Researcher: The target is lipoate--protein ligase from a Candidatus Bathyarchaeota archaeon, possibly one domain of it: MWDGGMVKLYHAVHRSQNGKTLRVCLSVEEGKIVQAVFTGDFFAEPSESLIRLGKALKGVNLRREDLEKAVSSFLRRERVWLLGVEPKDFVEVILKAGKV

The starting nanobody is: QVQLQESGGGLVQAGGSLKLSCTASGLTISSYALGWFRQIARKKREFVASIQGPRSFTNYLDSVKGRFIISRDDAKNTLYLQMNSLKPEDTAVYYCAARTELYASRNPNDYDYWGQGTQVTVSS

The predicted pose of the binder on its target:
Amino acid sequence: MWDGGMVKLYHAVHRSQNGKTLRVCLSVEEGKIVQAVFTGDFFAEPSESLIRLGKALKGVNLRREDLEKAVSSFLRRERVWLLGVEPKDFVEVILKAGKV
Amino acid sequence: QVQLQESGGGLVQAGGSLKLSCTASGLTISSYALGWFRQIARKKREFVASIQGPRSFTNYLDSVKGRFIISRDDAKNTLYLQMNSLKPEDTAVYYCAARTELYASRNPNDYDYWGQGTQVTVSS
């Protein structure tokens, strides 16, 4: 991996309270998200919203409060409907991946 | 001013049916995750059913699944709960609720707007 800095790649799997699986592939540099890619057996509407969420998380610190604010703000602003997961599940899977 | 108003409660024999309504003003129900909750005396409000999103995705408390049907009429800005095969343990005050987040929750503390409640009493 070449990017001129210390980019670390992480993966995690999280099971929601509704029994759905949420996965993240997370790229981190200096404690900040570079890229987040979400997959799983849940739904988001509009369907492309998860790609946009990943982009919106760029530069966000791996801190619970910052992640909660960024995720919730994005989903509300973009009118993203979730089924099988809640905003907190995205925060949990990111924190789990980052092991911080 | 947001207002949710329940109606349709009453006294019914076990095995009977009731249909509850919740008419909204000050909000457009299709833009909210909506739920029905119930409360016995001074206990915590218990999740009963929820409906959300353009595809009207629903969830139910296990003990009412197959007996209760949540629905909505966006043109009338009204949420419904069809309650069939009623049992004495369904006796409660029933509340409709709406939340601004675009996902339903089973936790009553996650809901922003509440109706005043309608009593349902199921006699044996």
């Amino acid at each position: 991996m070449w990017d001129g800095g210390m980019v670390k790649l992480y993966h995690a799997v999280h099971r929601s309270q509704n029994g759905k699986t949420l996965r993240v592939c997370l790229s981190v540099e200096e404690g900040k998200i570079v890229q987040a890619v979400f997959t799983g057996d849940f739904f988001a509407e509009p369907s492309e919203s998860l790609i946009r969420l990943g982009k919106a998380l760029k530069g966000v610190n791996l801190r619970r409060e910052d992640l909660e604010k960024a995720v919730s703000s994005f989903l509300r602003r973009e009118r993203v409907w979730l089924l099988g997961v809640e905003p907190k599940d995205f925060v949990e899977v990111i924190l789990k991946a980052g092991k911080v | 001013q947001v207002q949710l108003q329940e109606s349709g409660g009453g006294l019914v024999q076990a095995g009977g049916s009731l249909k509850l309504s919740c008419t909204a003003s000050g909000l457009t129900i299709s833009s909210y995750a909506l739920g029905w909750f119930r409360q016995i005396a001074r206990k915590k409000r218990e999740f009963v059913a929820s409906i959300q999103g353009p595809r009207s995705f629903t969830n139910y408390l296990d003990s009412v699944k197959g007996r209760f049907i949540i629905s909505r009429d966006d043109a009338k800005n009204t949420l419904y709960l069809q309650m069939n095969s009623l049992k004495p343990e369904d006796t409660a005050v029933y509340y409709c609720a709406a939340r601004t987040e675009l996902y339903a929750s089973r936790n009553p503390n996650d809901y922003d707007y509440w109706g005043q409640g309608t009593q349902v009493t199921v006699s044996s």

How does it sit on the target?

Modeller: The model cannot place it reliably. All structures and outcomes here are computed, with no experimental test behind them. Numbering is sequential along each chain, not by an antibody scheme.

Researcher: What do Gln52Tyr and Gly53Phe in CDR2 do, with Tyr103Asn in CDR3?

Modeller: The original residues have no assignable contacts. Predicted affinity is lower than at the start, and there is still no dependable pose to explain why.

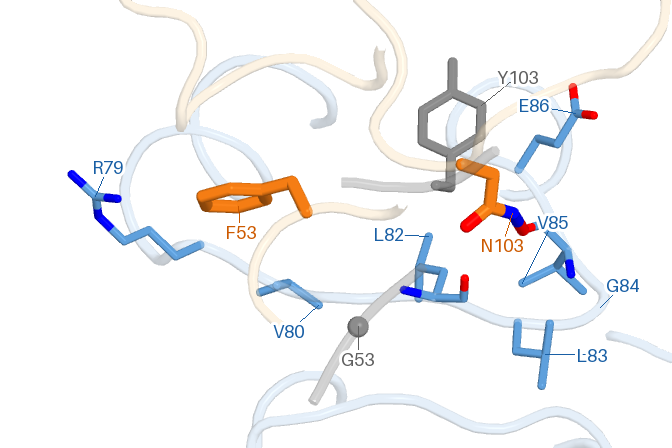
Tyr103Asn and Gly53Phe near target Arg79, Val80 and Leu82 to Glu86, with old side chains gray, new ones orange and target residues blue. Dashes in these pictures mark polar contacts in a single prediction; a bond that most other predictions lack is treated as absent in the text.

Researcher: And Thr100Gly, Leu102Tyr and Ala104Ser, at CDR3 positions with no known partners?

Modeller: This variant is less likely to bind than the start, by the model. Its placement stays unresolved.

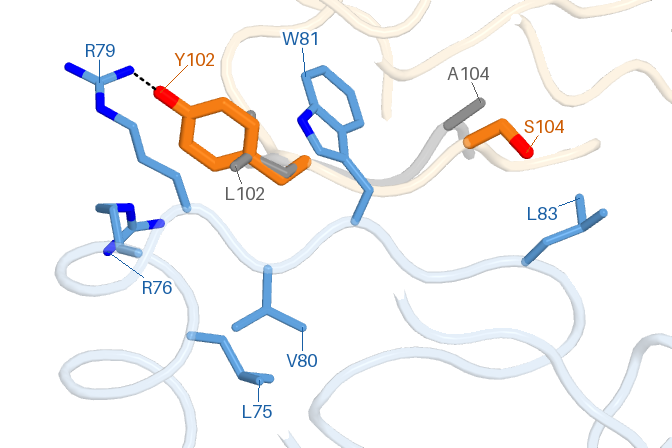
Leu102Tyr and Ala104Ser with target Arg76, Arg79, Trp81 and Leu83.

Researcher: What about Thr100Trp, Leu102Gln and Ser105His in the same unplaced loop?

Modeller: Together they are predicted to be harmful, again with no trustworthy contacts to interpret. The start remains the best design so far.

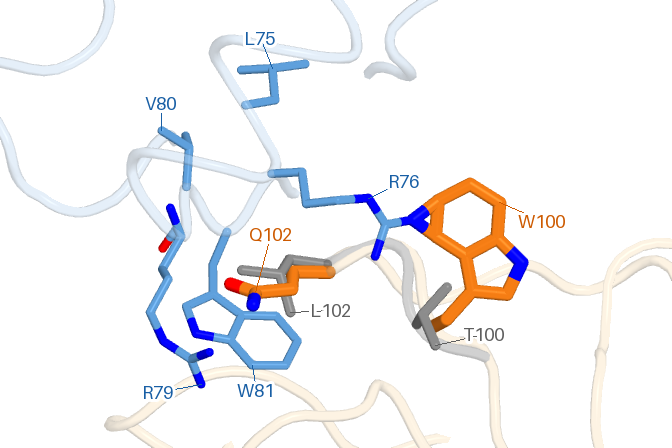
Leu102Gln and Thr100Trp with target Arg76, Arg79 and Trp81.

Researcher: And Ala104Phe alone, where the alanine has no defined contact?

Modeller: Predicted affinity is higher, and the mutation is kept. A pose emerges, with Phe104 grazing target Asn18, Leu82 and Glu86. The larger hydrophobic side chain may help seat CDR3, though such light contacts explain little.

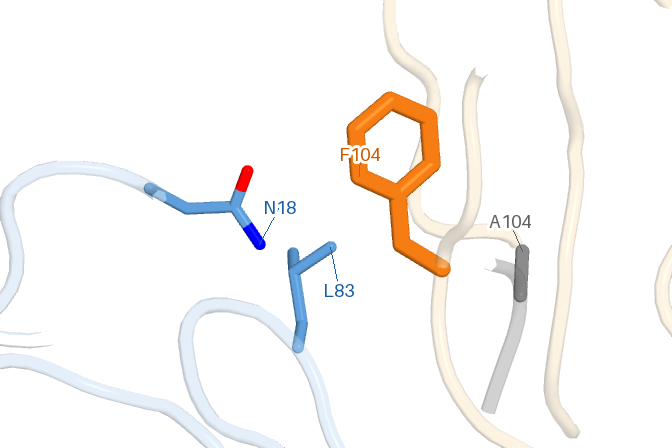
Ala104Phe beside target Asn18 and Leu83.

Researcher: What happens on adding Gln52Met, Phe57Tyr and Leu102Tyr?

Modeller: Beforehand, Gln52 rests on target Trp81 and hydrogen-bonds to the Leu82 backbone, while Phe57 in CDR2 meets target Phe43 and Leu83. Leu102 lies against target Arg79, Val80 and Trp81, pairing backbones with Leu82. Predicted affinity is much higher, making this the best design so far.

Met52 keeps only the Trp81 contact. Tyr57 adds a hydrogen bond to target Glu45, and Tyr102 trades target Val80 for Arg76. Binder Phe104 now meets target Leu83, and binder Ser31 bonds to Arg79 in place of their earlier backbone hydrogen bond. Better packing and the new tyrosine bond may both contribute.

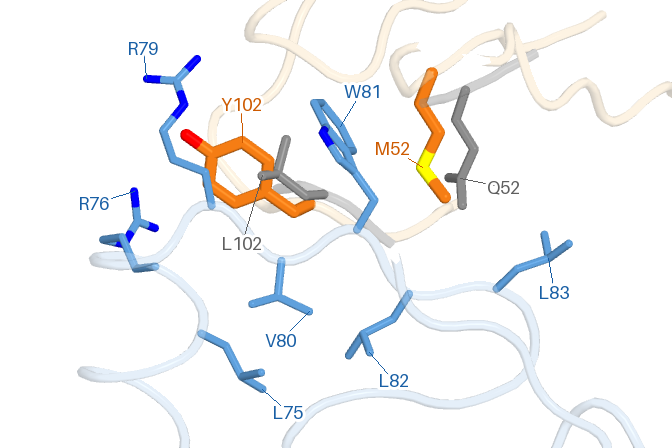
Leu102Tyr and Gln52Met with target Arg76, Arg79, Trp81 and Leu82.

Researcher: What does Met52Gln do, reverting the residue that lies on target Trp81?

Modeller: The variant is far less likely to bind, by the model. Gln52 retains Trp81 and regains its bond to the target Leu82 backbone, but binder Tyr57 loses its bond to Glu45. In this setting, methionine may suit the indole ring better or position CDR2 more favorably.

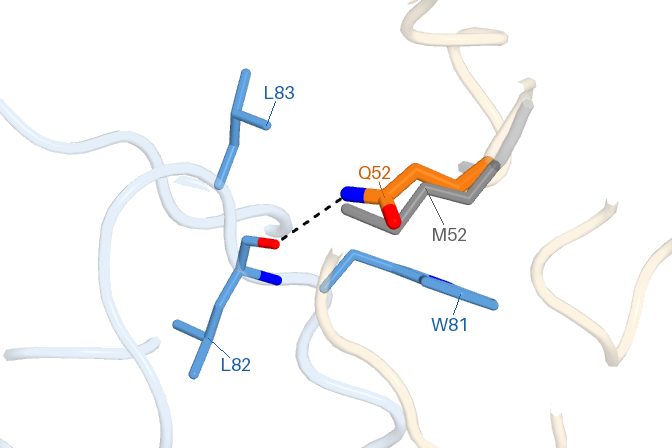
Met52Gln beside target Trp81, Leu82 and Leu83.

Researcher: And Met52Leu, Tyr57His and Arg106Leu?

Modeller: Met52 touches target Trp81, Tyr57 engages target Phe43, Leu83 and Glu45, and Arg106 in CDR3 has no consistent partner. The set is predicted to be very harmful. Leu52 and His57 preserve the packing, but the Glu45 bond goes. Leu106 brushes target Asn18, while binder Tyr103 and Phe104 gain contact with Leu82 and Asn18 respectively. Losing the bond or methionine's flexible fit may outweigh those gains.

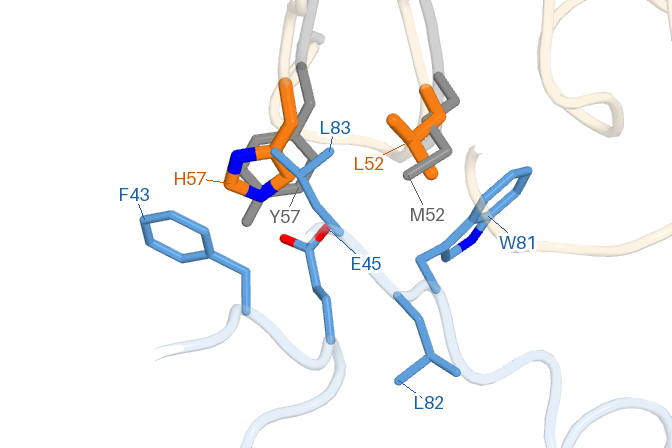
Tyr57His and Met52Leu with target Phe43, Glu45 and Trp81.

Researcher: What about Ala33Ile in CDR1, with Met52Gln and Tyr102Leu?

Modeller: Ala33 only just reaches target Trp81, Met52 rests on it, and Tyr102 spans target Arg76, Arg79 and Trp81. The combination is predicted to be helpful and becomes the best design so far.

Ile33 now packs against Trp81, and Gln52 and Leu102 recover their earlier contacts. Binder Tyr103 meets target Leu82, binder Phe104 pairs backbones with it, and Ser31 returns to its backbone bond with target Arg79. Tyr57 loses its bond to target Glu45. Since Met52Gln alone is unfavorable, the other two mutations apparently more than compensate, perhaps because isoleucine fills space beside Trp81.

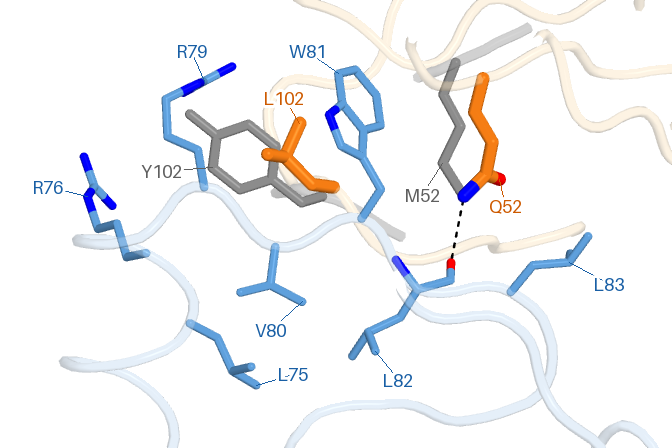
Tyr102Leu and Met52Gln with target Arg79, Val80, Trp81 and Leu82.

Researcher: How do Pro54Phe, Asn59Gln and Leu102Val fare?

Modeller: In CDR2, Pro54 sits against target Glu45 and Trp81, and Asn59 skims target Leu83. Leu102 covers target Arg79 to Trp81. Predicted affinity is much lower, and the pose becomes uncertain. Losing proline's rigidity or leucine's reach could be responsible, but the effects cannot be separated.

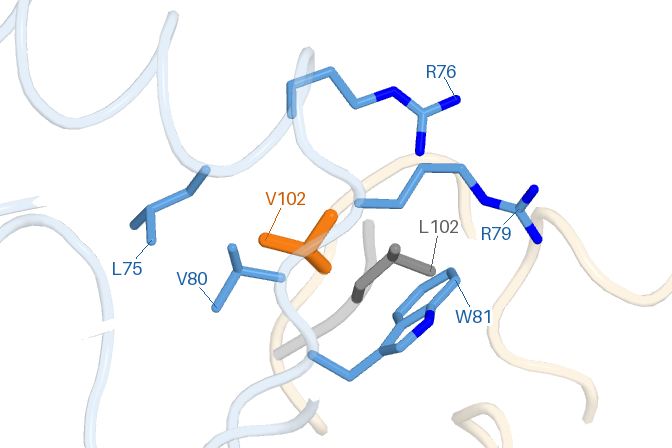
Leu102Val near target Arg79, Val80 and Trp81.

Researcher: And Tyr32Asp in CDR1, where the tyrosine lightly touches target Trp81?

Modeller: It is predicted to be harmful. Asp32 makes the same faint contact, so the interface offers no clear explanation. The aromatic ring may support the binder's own loops.

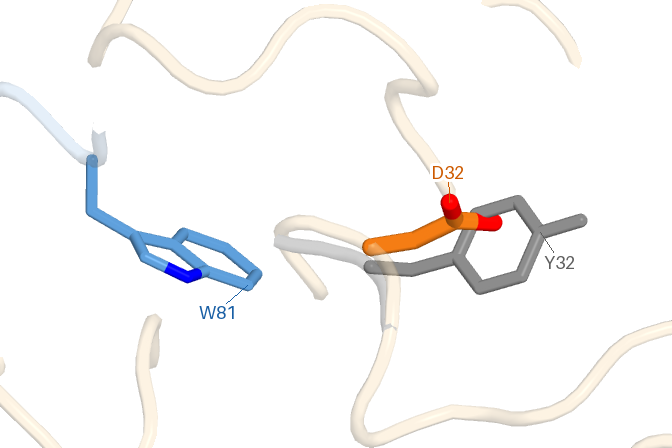
Tyr32Asp beside target Trp81.

Researcher: What about Tyr32Pro, at that same glancing contact?

Modeller: By the model, this variant is much less likely to bind. Pro32 still grazes target Trp81 and binder Ser31 gains contact with it, but Ser31 loses its bond to target Arg79, and binder Tyr57 leaves Phe43. Proline's constrained backbone may reshape CDR1 and shift the interface.

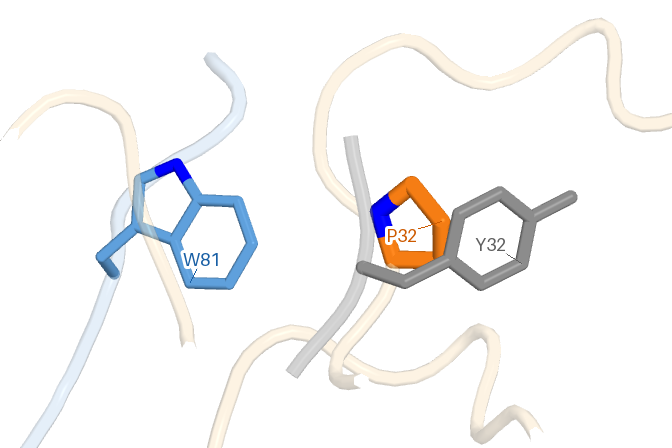
Tyr32Pro beside target Trp81.

Researcher: What do Gly53Tyr, Arg55Thr and Leu102Ala do?

Modeller: Gly53 lies just within reach of target Glu45 and Trp81, Arg55 in CDR2 forms a salt bridge with Glu45, and Leu102 covers target Arg79 to Trp81. Predicted affinity is far lower, with no reliable placement. Crowding, a lost charge pair and reduced hydrophobic contact are all plausible causes.

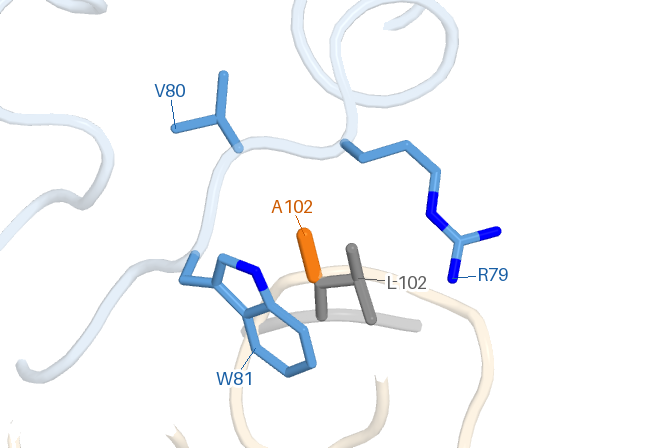
Leu102Ala with target Arg79, Val80 and Trp81.

Researcher: And Tyr103Glu, replacing a ring that rests on target Leu82, Glu86 and Pro87?

Modeller: That mutation alone is predicted to be very harmful, and the model no longer settles on a pose. Glutamate probably sacrifices the ring's packing while bringing a negative charge close to target Glu86.

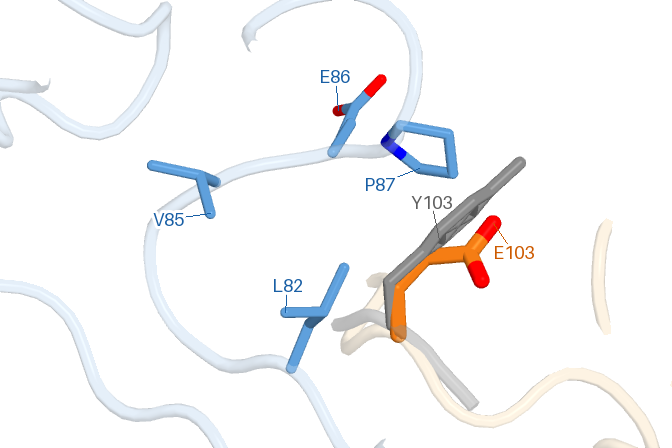
Tyr103Glu with target Leu82, Glu86 and Pro87.

Researcher: How about Arg55His, Tyr57His and Tyr103Leu?

Modeller: Arg55 pairs with target Glu45, Tyr57 contacts target Phe43, and Tyr103 covers target Leu82, Glu86 and Pro87. Binding is much less likely, by the model, and no clear pose remains. Mostly neutral histidine may replace arginine poorly, and leucine lacks tyrosine's flat face, though no single cause is isolated.

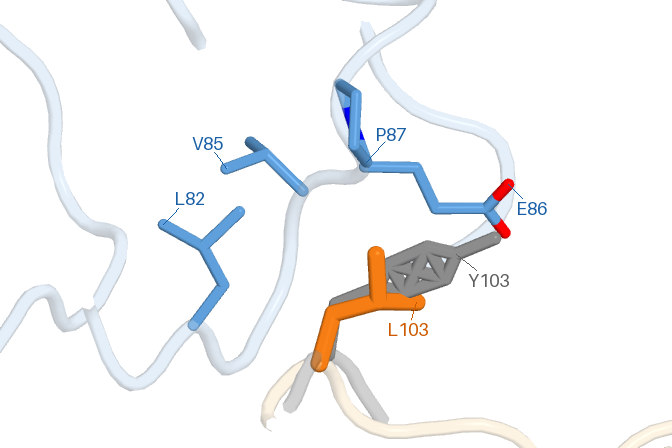
Tyr103Leu with target Leu82, Glu86 and Pro87.

Researcher: And Gln52Leu, Leu102Asn and Tyr103His?

Modeller: On the target, Gln52 engages Trp81 and Leu82, Leu102 covers Arg79 to Trp81, and Tyr103 meets Leu82, Glu86 and Pro87. Predicted affinity is much lower. His103 keeps the same partners, but Leu52 cannot make glutamine's hydrogen bond. Asn102 retains Trp81 and the backbone pairing while losing target Arg79 and Val80, and binder Ser31 loses its Arg79 bond. Thinner packing and lost hydrogen bonds probably add up.

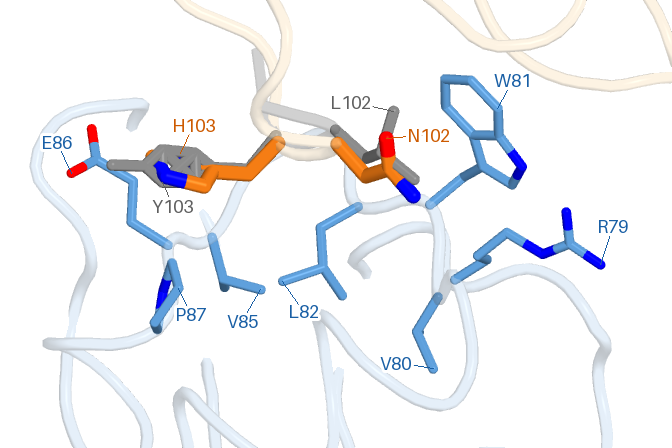
Leu102Asn and Tyr103His with target Trp81, Leu82, Glu86 and Pro87.

Researcher: What about Ser31Trp, Tyr32Met and Gly53Tyr?

Modeller: Ser31 has a backbone hydrogen bond with target Arg79. Tyr32 and Gly53 skim target Trp81, with Gly53 also near Glu45. The mutations are predicted to be strongly harmful, leaving the binder without a convincing placement. Large rings may not fit where serine and glycine sit.

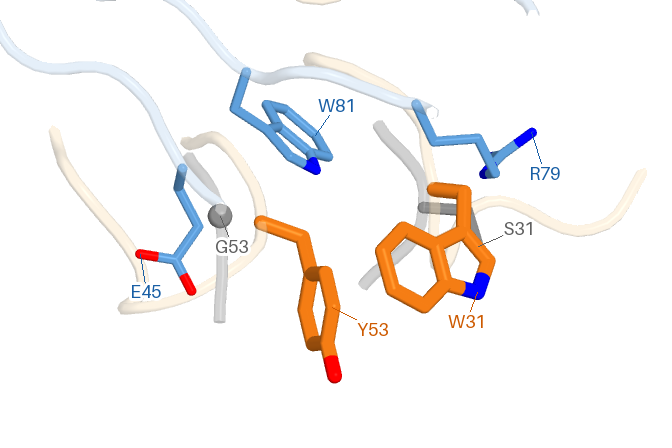
Ser31Trp and Gly53Tyr with target Glu45, Arg79 and Trp81.

Researcher: Which design is best overall?

Modeller: The one carrying Ala33Ile, Phe57Tyr and Ala104Phe: QVQLQESGGGLVQAGGSLKLSCTASGLTISSYILGWFRQIARKKREFVASIQGPRSYTNYLDSVKGRFIISRDDAKNTLYLQMNSLKPEDTAVYYCAARTELYFSRNPNDYDYWGQGTQVTVSS

Its predicted affinity is much higher than the start's, with moderate confidence in the modelled interface.

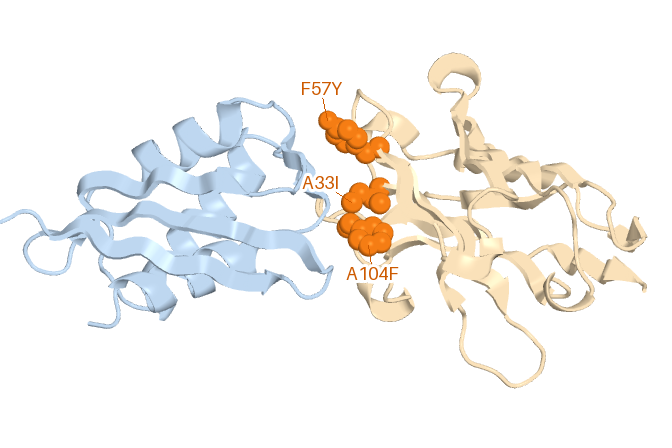
The whole final complex, with the target pale blue, the binder pale orange and side chains that differ from the start as orange spheres.

Researcher: What does this target want from a binder?

Modeller: The predictions favor close packing around target Trp81, supplied by binder Ile33, Gln52, Pro54 and Leu102. They also favor hydrogen bonds to the strand backbone at target Leu82, from Gln52 and the backbones of Leu102 and Phe104. Position 52 depends on context, with methionine preferred alongside Ala33 and Tyr102.

Single mutations support aromatic rings at binder positions 32, 103 and 104. Tyr103 covers target Leu82, Glu86 and Pro87, while Phe104 meets target Asn18 and Leu83. Evidence is less direct for positive Arg55 against target Glu45, aromatic Tyr57 against target Phe43, and a large hydrophobic residue at 102.

The predictions argue against glutamate at binder position 103 and aspartate or proline at 32. More tentatively, because these mutations only come in combinations, they disfavor bulky rings at 31, 53 and 54, histidine at 57, and small or amide side chains at 102.